The starting design is an antibody Fv that sits against the C-terminal region of the ribonuclease P protein component from Bacillota. Every effect on binding described here, like every structure, is predicted by computation rather than measured.

Target: MKKEYRIKKNEDFQTIIKDKKSVANRKFVIYYKVNDCHLKVGISVSKKLGNAVVRNKTKRQVRMMVHDVFDKTQKMDFIVIVRNKFLESSYKDNIEDLKYLYDKINKRMEK

Starting design: VH: QVQLVQSGAEVKKPGASVKVSCKASGYTFTEYWMHWVRQAPGQGLEWMGRIDPDDSDTKYAPRLQDRVTMTRDTSTSTVYMELSSLRSEDTAVYYCARLSWSGTDYWGQGTTVTVSS VL: DVVMTQSPLSLPVTLGQPASISCKSSQILLAKNAVTFLNWFQQRPGQSPRRLIYWASKRASGVPDRFSGSGSGTDFTLKISRVEAEDVGVYYCMQSVQSPYTFGQGTRLEIK

A model of the two together, with the target as the first chain:
Amino acid sequence: MKKEYRIKKNEDFQTIIKDKKSVANRKFVIYYKVNDCHLKVGISVSKKLGNAVVRNKTKRQVRMMVHDVFDKTQKMDFIVIVRNKFLESSYKDNIEDLKYLYDKINKRMEK
Amino acid sequence: QVQLVQSGAEVKKPGASVKVSCKASGYTFTEYWMHWVRQAPGQGLEWMGRIDPDDSDTKYAPRLQDRVTMTRDTSTSTVYMELSSLRSEDTAVYYCARLSWSGTDYWGQGTTVTVSS
Amino acid sequence: DVVMTQSPLSLPVTLGQPASISCKSSQILLAKNAVTFLNWFQQRPGQSPRRLIYWASKRASGVPDRFSGSGSGTDFTLKISRVEAEDVGVYYCMQSVQSPYTFGQGTRLEIK
């Protein structure tokens, strides 16, 4: 996932989270906000989920899932927060749960 | 594997009501909207409405909103569509469908409802 | 209501040749996130419909790559690069930008 599609600044994370638009399941919480640009994604993995090795592997996996699932041209900010059940599940099951939440957000984009 | 199984064909008189069922399996029933779409003989598809099985929230096509009711039973993973005050133009195949905005859809086999004098 | 108009309504095609179906909407189909919620469905004889294309140009899972969608705004096209016998049926466009969701009239594809 190229740097132009990443949210890195803490202030930007907080701005999206303060808008309080979110969806969740056992694997993820996703905050979202319409923007004027293109896709922007931030990934958050809590220290409670594991050590640095586990967290970095998890971030890499989620970046791959986002690359495959999220359309780059949409004008949306997303913050993807990983939850405990993610670590107990296969890549295939996790990407399907990501797709479900993504679809739920897209439903909310209708006029 | 996702499966939507609908109730059998119905023959009704004008003025009656019909209630079609759609039993879902192979996925978490409450996570996806269920849509109803009908097709009159030789005609195209018409969206009738949808239900969110999680909280029973519904949205109906304005043409039908006075006559259509959609309900669900989470214990049997079943949605229902009831159409009242039937007319001959309500003769159609009625489909339930799990439609997503960004993915695969699933359709029931269809239920033929015939309205005749 | 958003009116969806397809052309042609009847499309005889020689096996192995390309086919093209037009869909025009009465309103721009752009959602809040700037995505075009335009869908294409196929209904084979005696079967339930199935989705081929979503977001104007994305193929649904399991759909052969000979099917492609294009267009933006109010003008959309479904293309089949090489028609096969199994492609016989009726094709519908549908908008899901706003309720009520509406279909085009359908295009009947037949092998001549």

Binder residues carry the prefix H: (heavy) or L: (light) and are numbered sequentially along each chain; target residues have no prefix. The heavy chain covers a helical surface, with H:Glu31 and H:Tyr32 against Tyr100, H:Trp33 against Lys107, and CDR-H3 hydrogen-bonded to Asp103. In the light chain, CDR-L1 spans Gln74 to Met76 and gathers around Met109, L:Lys58 forms a salt bridge with Asp71, and CDR-L3 holds the terminal Glu110 and Lys111. Each step makes a replacement in the running best and is judged against it.

In step 1, H:Ser100→Val makes predicted binding far weaker. The CDR-H3 serine only grazes Asp103, and the valine variant cannot be placed reliably on the target, so contacts do not explain the loss.

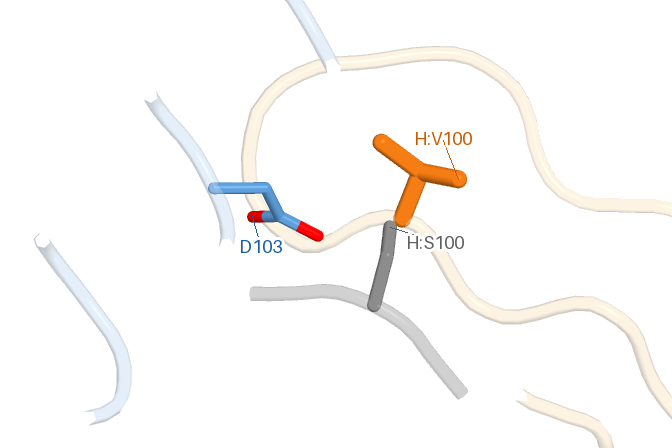
H:Ser100→Val beside Asp103, with the old side chain gray, the new one orange and target residues blue. Only one of the repeated predictions is pictured each time, with dashes for its possible hydrogen bonds; only those that persist from model to model count as bonds in the text.

Step 2, H:Trp101→Lys, gives a much poorer predicted binder. This CDR-H3 tryptophan lies against Asn106 and Lys107 and makes a backbone hydrogen bond to Asp103. The lysine variant has no dependable pose. Plausibly it suffers both from losing the broad indole surface and from bringing a positive charge next to Lys107.

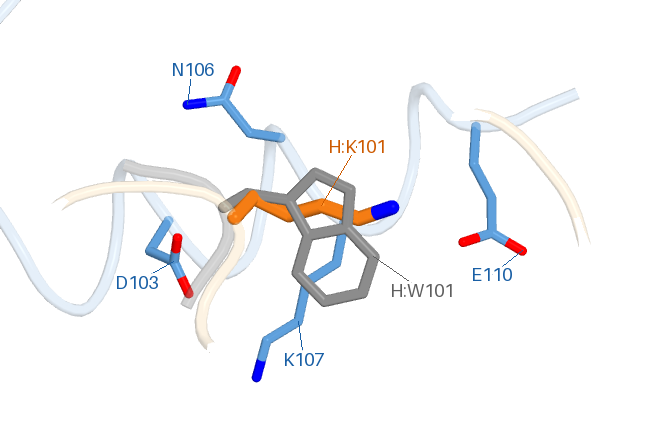
H:Trp101→Lys, overlaid on the earlier design's pose, with Asp103, Asn106, Lys107 and Glu110.

In step 3, H:Glu31→Tyr is predicted to improve binding. The CDR-H1 glutamate rests on Tyr100; tyrosine keeps that contact and also reaches Asp97, packing against it and forming a hydrogen bond. A neutral aromatic donor probably suits the acidic neighborhood of Glu96 and Asp97 better than another carboxylate. This variant becomes the running best.

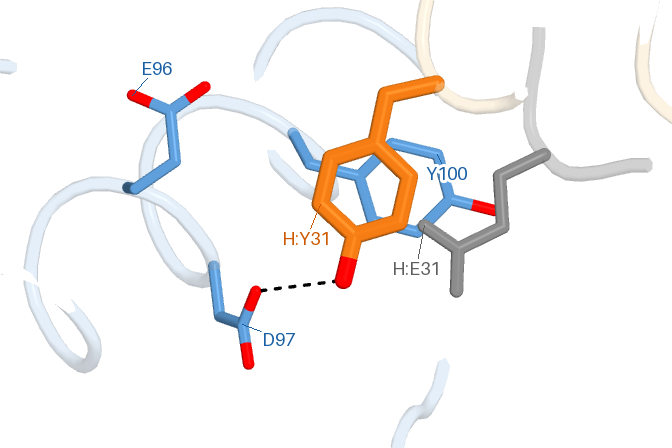
H:Glu31→Tyr with Glu96, Asp97 and Tyr100.

With L:Asn33→Tyr in step 4, the design is predicted to bind far more weakly. The CDR-L1 asparagine nestles against Met76 and Met109 while its backbone pairs with that of Lys75. No trustworthy complex emerges with tyrosine, whose ring may be too large for the space.

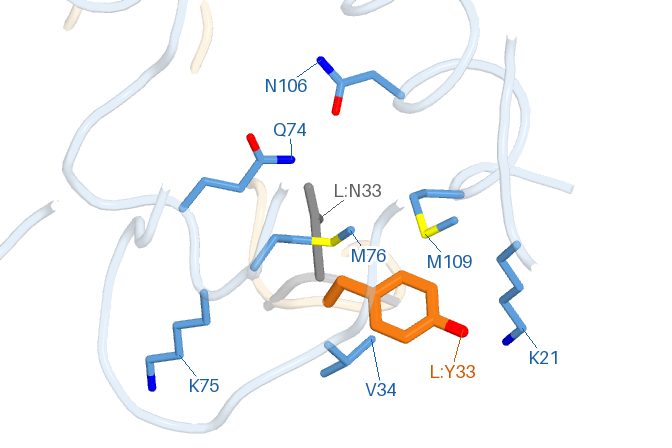
L:Asn33→Tyr amid target residues including Gln74, Lys75, Met76, Asn106 and Met109.

Step 5, L:Asn33→Leu, is predicted to impair binding severely. The methionines flanking the asparagine might seem to invite a hydrophobic residue, yet the variant's placement is uncertain. Because leucine is only modestly larger, polarity or shape may matter as well as size.

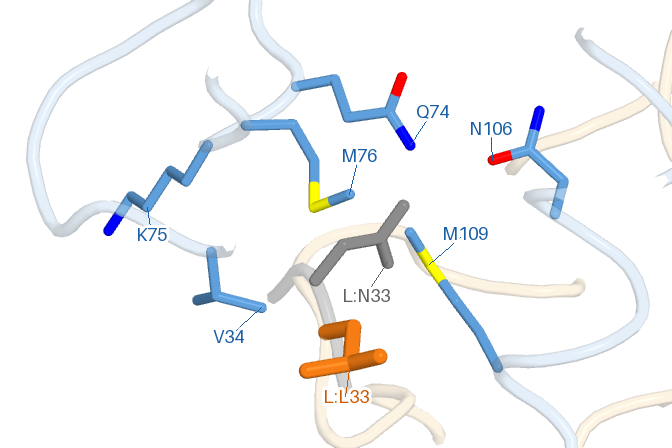
L:Asn33→Leu with Val34, Gln74, Lys75, Met76, Asn106 and Met109.

In step 6, L:Asn33→Ser yields a poorer predicted binder, though by less than tyrosine or leucine. Serine preserves the backbone bond to Lys75 and both methionine contacts, and adds packing and a hydrogen bond with Gln74. These contacts do not account for the decline; the smaller polar group may simply fill the site less well. Asparagine stays.

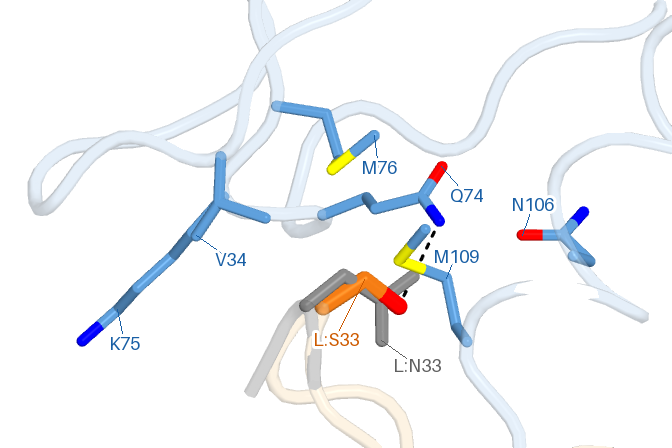
L:Asn33→Ser with Val34, Gln74, Lys75, Met76, Asn106 and Met109.

Step 7, L:Ile28→Leu, leaves predicted binding about the same. Either isomer at this CDR-L1 position makes a backbone hydrogen bond to Lys111, which should depend little on side-chain branching. Elsewhere, H:Tyr31 lets go of Asp97 without evident cost. The running best keeps isoleucine.

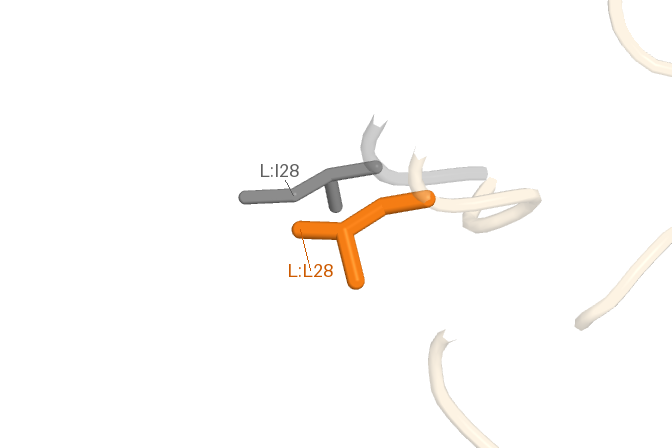
L:Ile28→Leu, with no target residue near enough to be drawn.

After H:Tyr32→Arg in step 8, predicted binding is weaker. In the running best this CDR-H1 tyrosine leans on Asp103, and arginine converts that contact to a salt bridge. The ion pair may not repay the cost of desolvating a charge near Lys99 and Lys107.

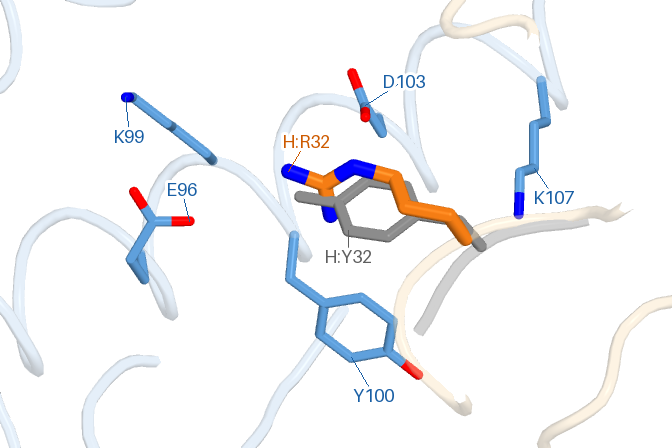
H:Tyr32→Arg with Glu96, Lys99, Tyr100, Asp103 and Lys107.

In step 9, L:Tyr101→His makes no appreciable difference to predicted binding. The CDR-L3 tyrosine both lies against Glu110 and hydrogen-bonds to it, whereas histidine keeps only the bond. L:Ser99 gains a hydrogen bond to Glu110, and L:Ile28 loses its bond to Lys111. A smaller polar ring appears adequate, but it is not carried forward.

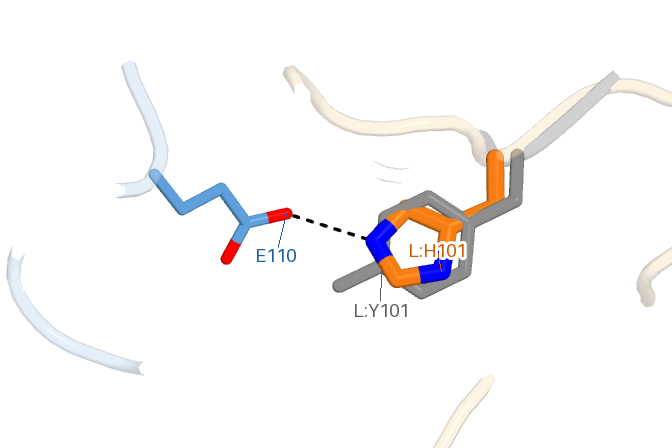
L:Tyr101→His beside Glu110.

Step 10, H:Tyr32→Asn, gives a comparable predicted binder. The ring's contact with Asp103 gives way to a glancing approach to Lys107, and H:Tyr31 no longer packs against Asp97. Since the ring seems dispensable, the arginine penalty more likely reflects arginine's own charge or length. Tyrosine is retained.

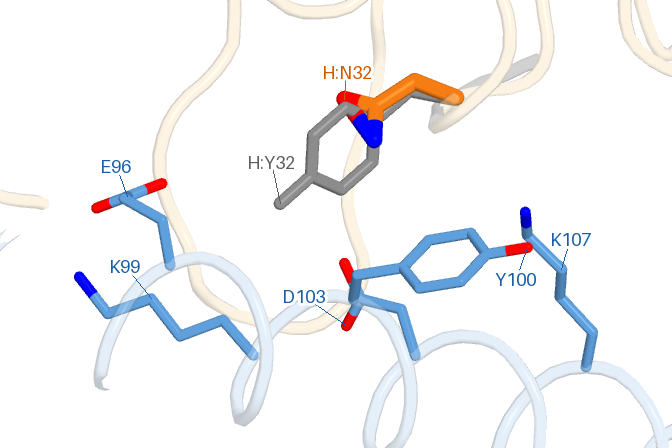
H:Tyr32→Asn with Glu96, Lys99, Tyr100, Asp103 and Lys107.

With L:Ala34→Gly in step 11, the design is predicted to bind more tightly. Alanine in CDR-L1 presses on Lys75, which glycine scarcely reaches. Across the interface, however, H:Tyr32 gains contact with Tyr100 and H:Ser102 gains a backbone hydrogen bond to Asp103. Removing the methyl group may relax the loop and let the whole Fv settle. The running best now carries H:Glu31→Tyr + L:Ala34→Gly.

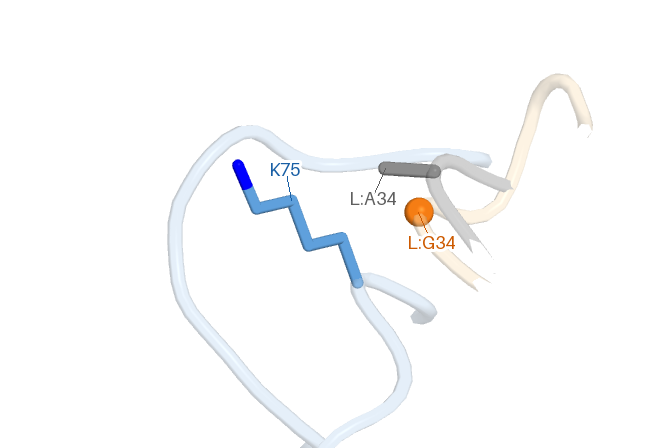
L:Ala34→Gly beside Lys75.

In step 12, L:Trp55→Leu is predicted to impair binding. The CDR-L2 tryptophan stretches from Asp71 in a loop to Asn106 on the helical surface, while leucine reaches only Asp71. H:Ser102 also loses its packing with Tyr102 and its backbone bond to Asp103. The indole's breadth seems necessary to bridge the two regions.

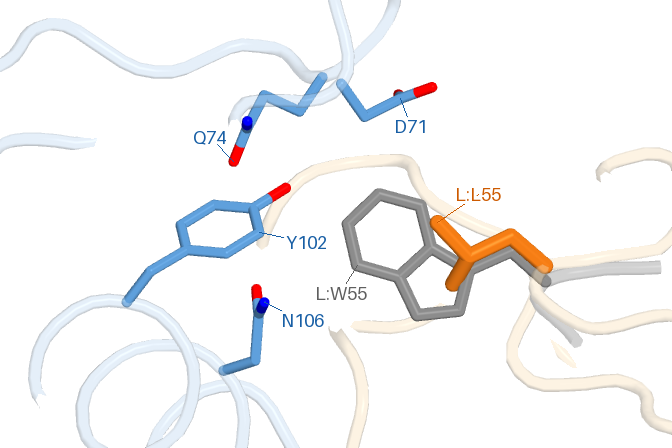
L:Trp55→Leu with Asp71, Gln74, Tyr102 and Asn106.

Step 13, L:Tyr101→Asn, makes predicted binding much weaker. Tyrosine's hold on Glu110 disappears, and asparagine finds no lasting partner. Also lost are the contacts of H:Tyr32 with Tyr100 and L:Ala31 with Met109, and the H:Ser102 backbone bond to Asp103. Given that histidine is tolerated, asparagine is probably too short to reach the carboxylate.

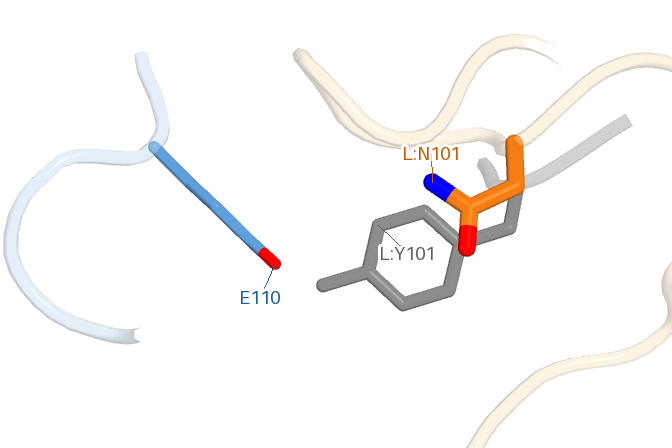
L:Tyr101→Asn beside Glu110.

After H:Ser102→Ala in step 14, predicted binding is essentially unchanged. This CDR-H3 serine touches Tyr102 and bonds to Asp103 through both backbone and side chain; alanine merely brushes Asp103 and Asn106. Those hydrogen bonds may be worth little more than the bonds to water they displace. Serine remains in the running best.

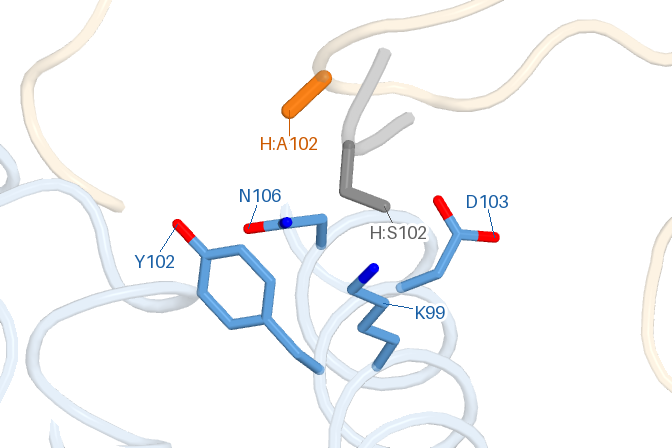
H:Ser102→Ala with Lys99, Tyr102, Asp103 and Asn106.

In step 15, H:Tyr31→Phe produces a poorer predicted binder. Tyrosine here rests on Tyr100, and phenylalanine on both Tyr100 and Asp97. Meanwhile H:Tyr32 leaves Tyr100, and H:Ser102 loses its Tyr102 contact and its backbone bond to Asp103. A hydroxyl probably suits the vicinity of Asp97 better than a bare ring, although the hydrogen bond of step 3 is not present in every model.

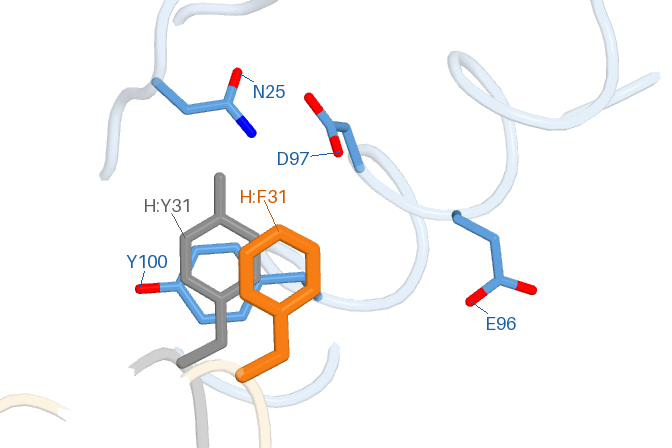
H:Tyr31→Phe with Asn25, Glu96, Asp97 and Tyr100.

Step 16, L:Ser99→Arg, is predicted neither to improve nor to impair binding. A backbone hydrogen bond between this CDR-L3 position and Glu110 gives way to a salt bridge, and L:Asn33 gains a hydrogen bond to Asn106. The cost of immobilizing a long side chain against the target's tail may offset these gains. The replacement is not kept.

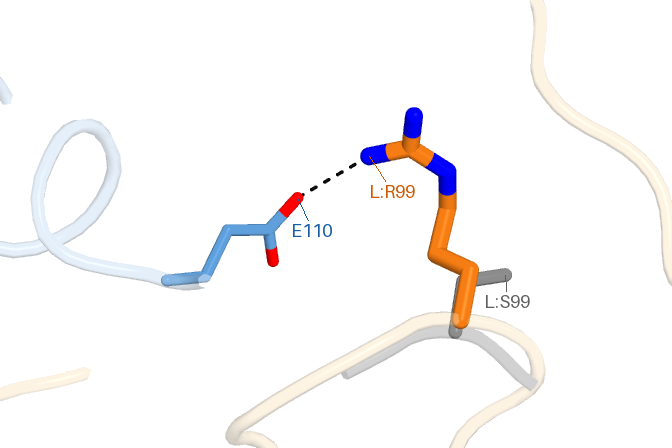
L:Ser99→Arg beside Glu110.

In step 17, H:Ser100→Val, now made on the H:Glu31→Tyr + L:Ala34→Gly background, gives stronger predicted binding. Valine packs against Asp103, which serine hardly meets, although H:Ser102 gives up its Tyr102 contact and its backbone bond to Asp103. The contrast with step 1 suggests that the intervening replacements let the interface accommodate a branched side chain, but no variant shows whether one or both are needed. Valine is carried forward.

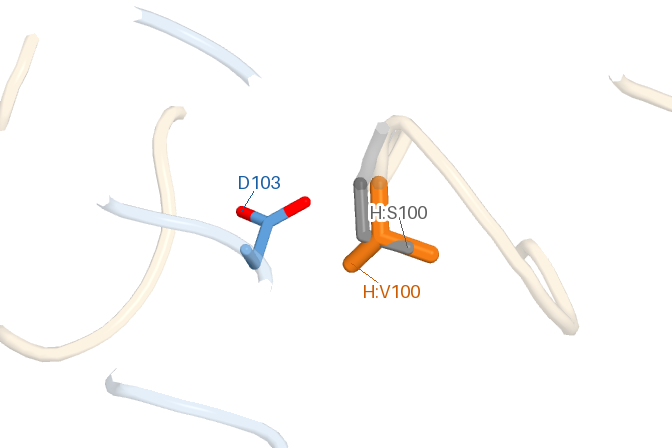
H:Ser100→Val beside Asp103.

The best design overall is H:Glu31→Tyr + H:Ser100→Val + L:Ala34→Gly. It is predicted to bind far more tightly than the starting design, and its interface is modelled with confidence.

Final design: VH: QVQLVQSGAEVKKPGASVKVSCKASGYTFTYYWMHWVRQAPGQGLEWMGRIDPDDSDTKYAPRLQDRVTMTRDTSTSTVYMELSSLRSEDTAVYYCARLVWSGTDYWGQGTTVTVSS VL: DVVMTQSPLSLPVTLGQPASISCKSSQILLAKNGVTFLNWFQQRPGQSPRRLIYWASKRASGVPDRFSGSGSGTDFTLKISRVEAEDVGVYYCMQSVQSPYTFGQGTRLEIK

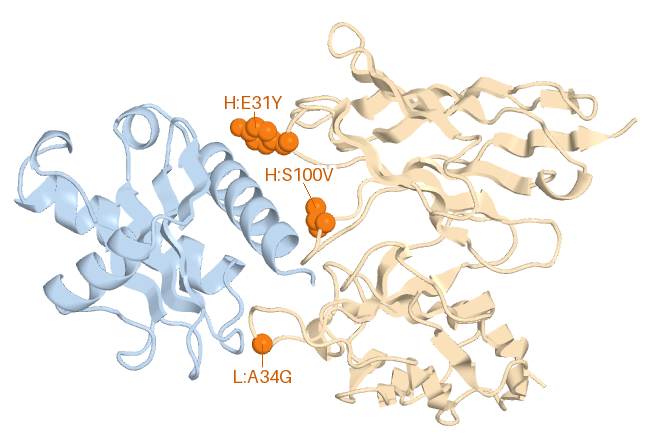
The whole final complex, with the target pale blue, the binder pale orange and the side chains that differ from the start as orange spheres.

Against this target, the predictions favor broad aromatic side chains along the helical surface: H:Trp101 over Asn106 and Lys107, L:Trp55 between Asp71 and Asn106, and H:Tyr31, with its hydroxyl, at Asp97 and Tyr100. In CDR-L1 they favor the compact, polar L:Asn33 against Met76 and Met109, followed by L:Gly34. Glu110 is best met by a hydrogen-bonding ring, either L:Tyr101 or histidine. H:Val100 suits Asp103 when H:Tyr31 and L:Gly34 are present, but is strongly disfavored in the starting background.

There is some latitude at L:Ile28, L:Ser99, H:Ser102 and H:Tyr32, although arginine is disfavored at the last of these. The predictions argue against trading the H:Trp101 or L:Trp55 ring for a narrower side chain, placing bulky or hydrophobic residues at L:Asn33, or shortening L:Tyr101 until it misses Glu110. Neither added salt bridge strengthens predicted binding, so fit appears to count for more here than additional charge pairing.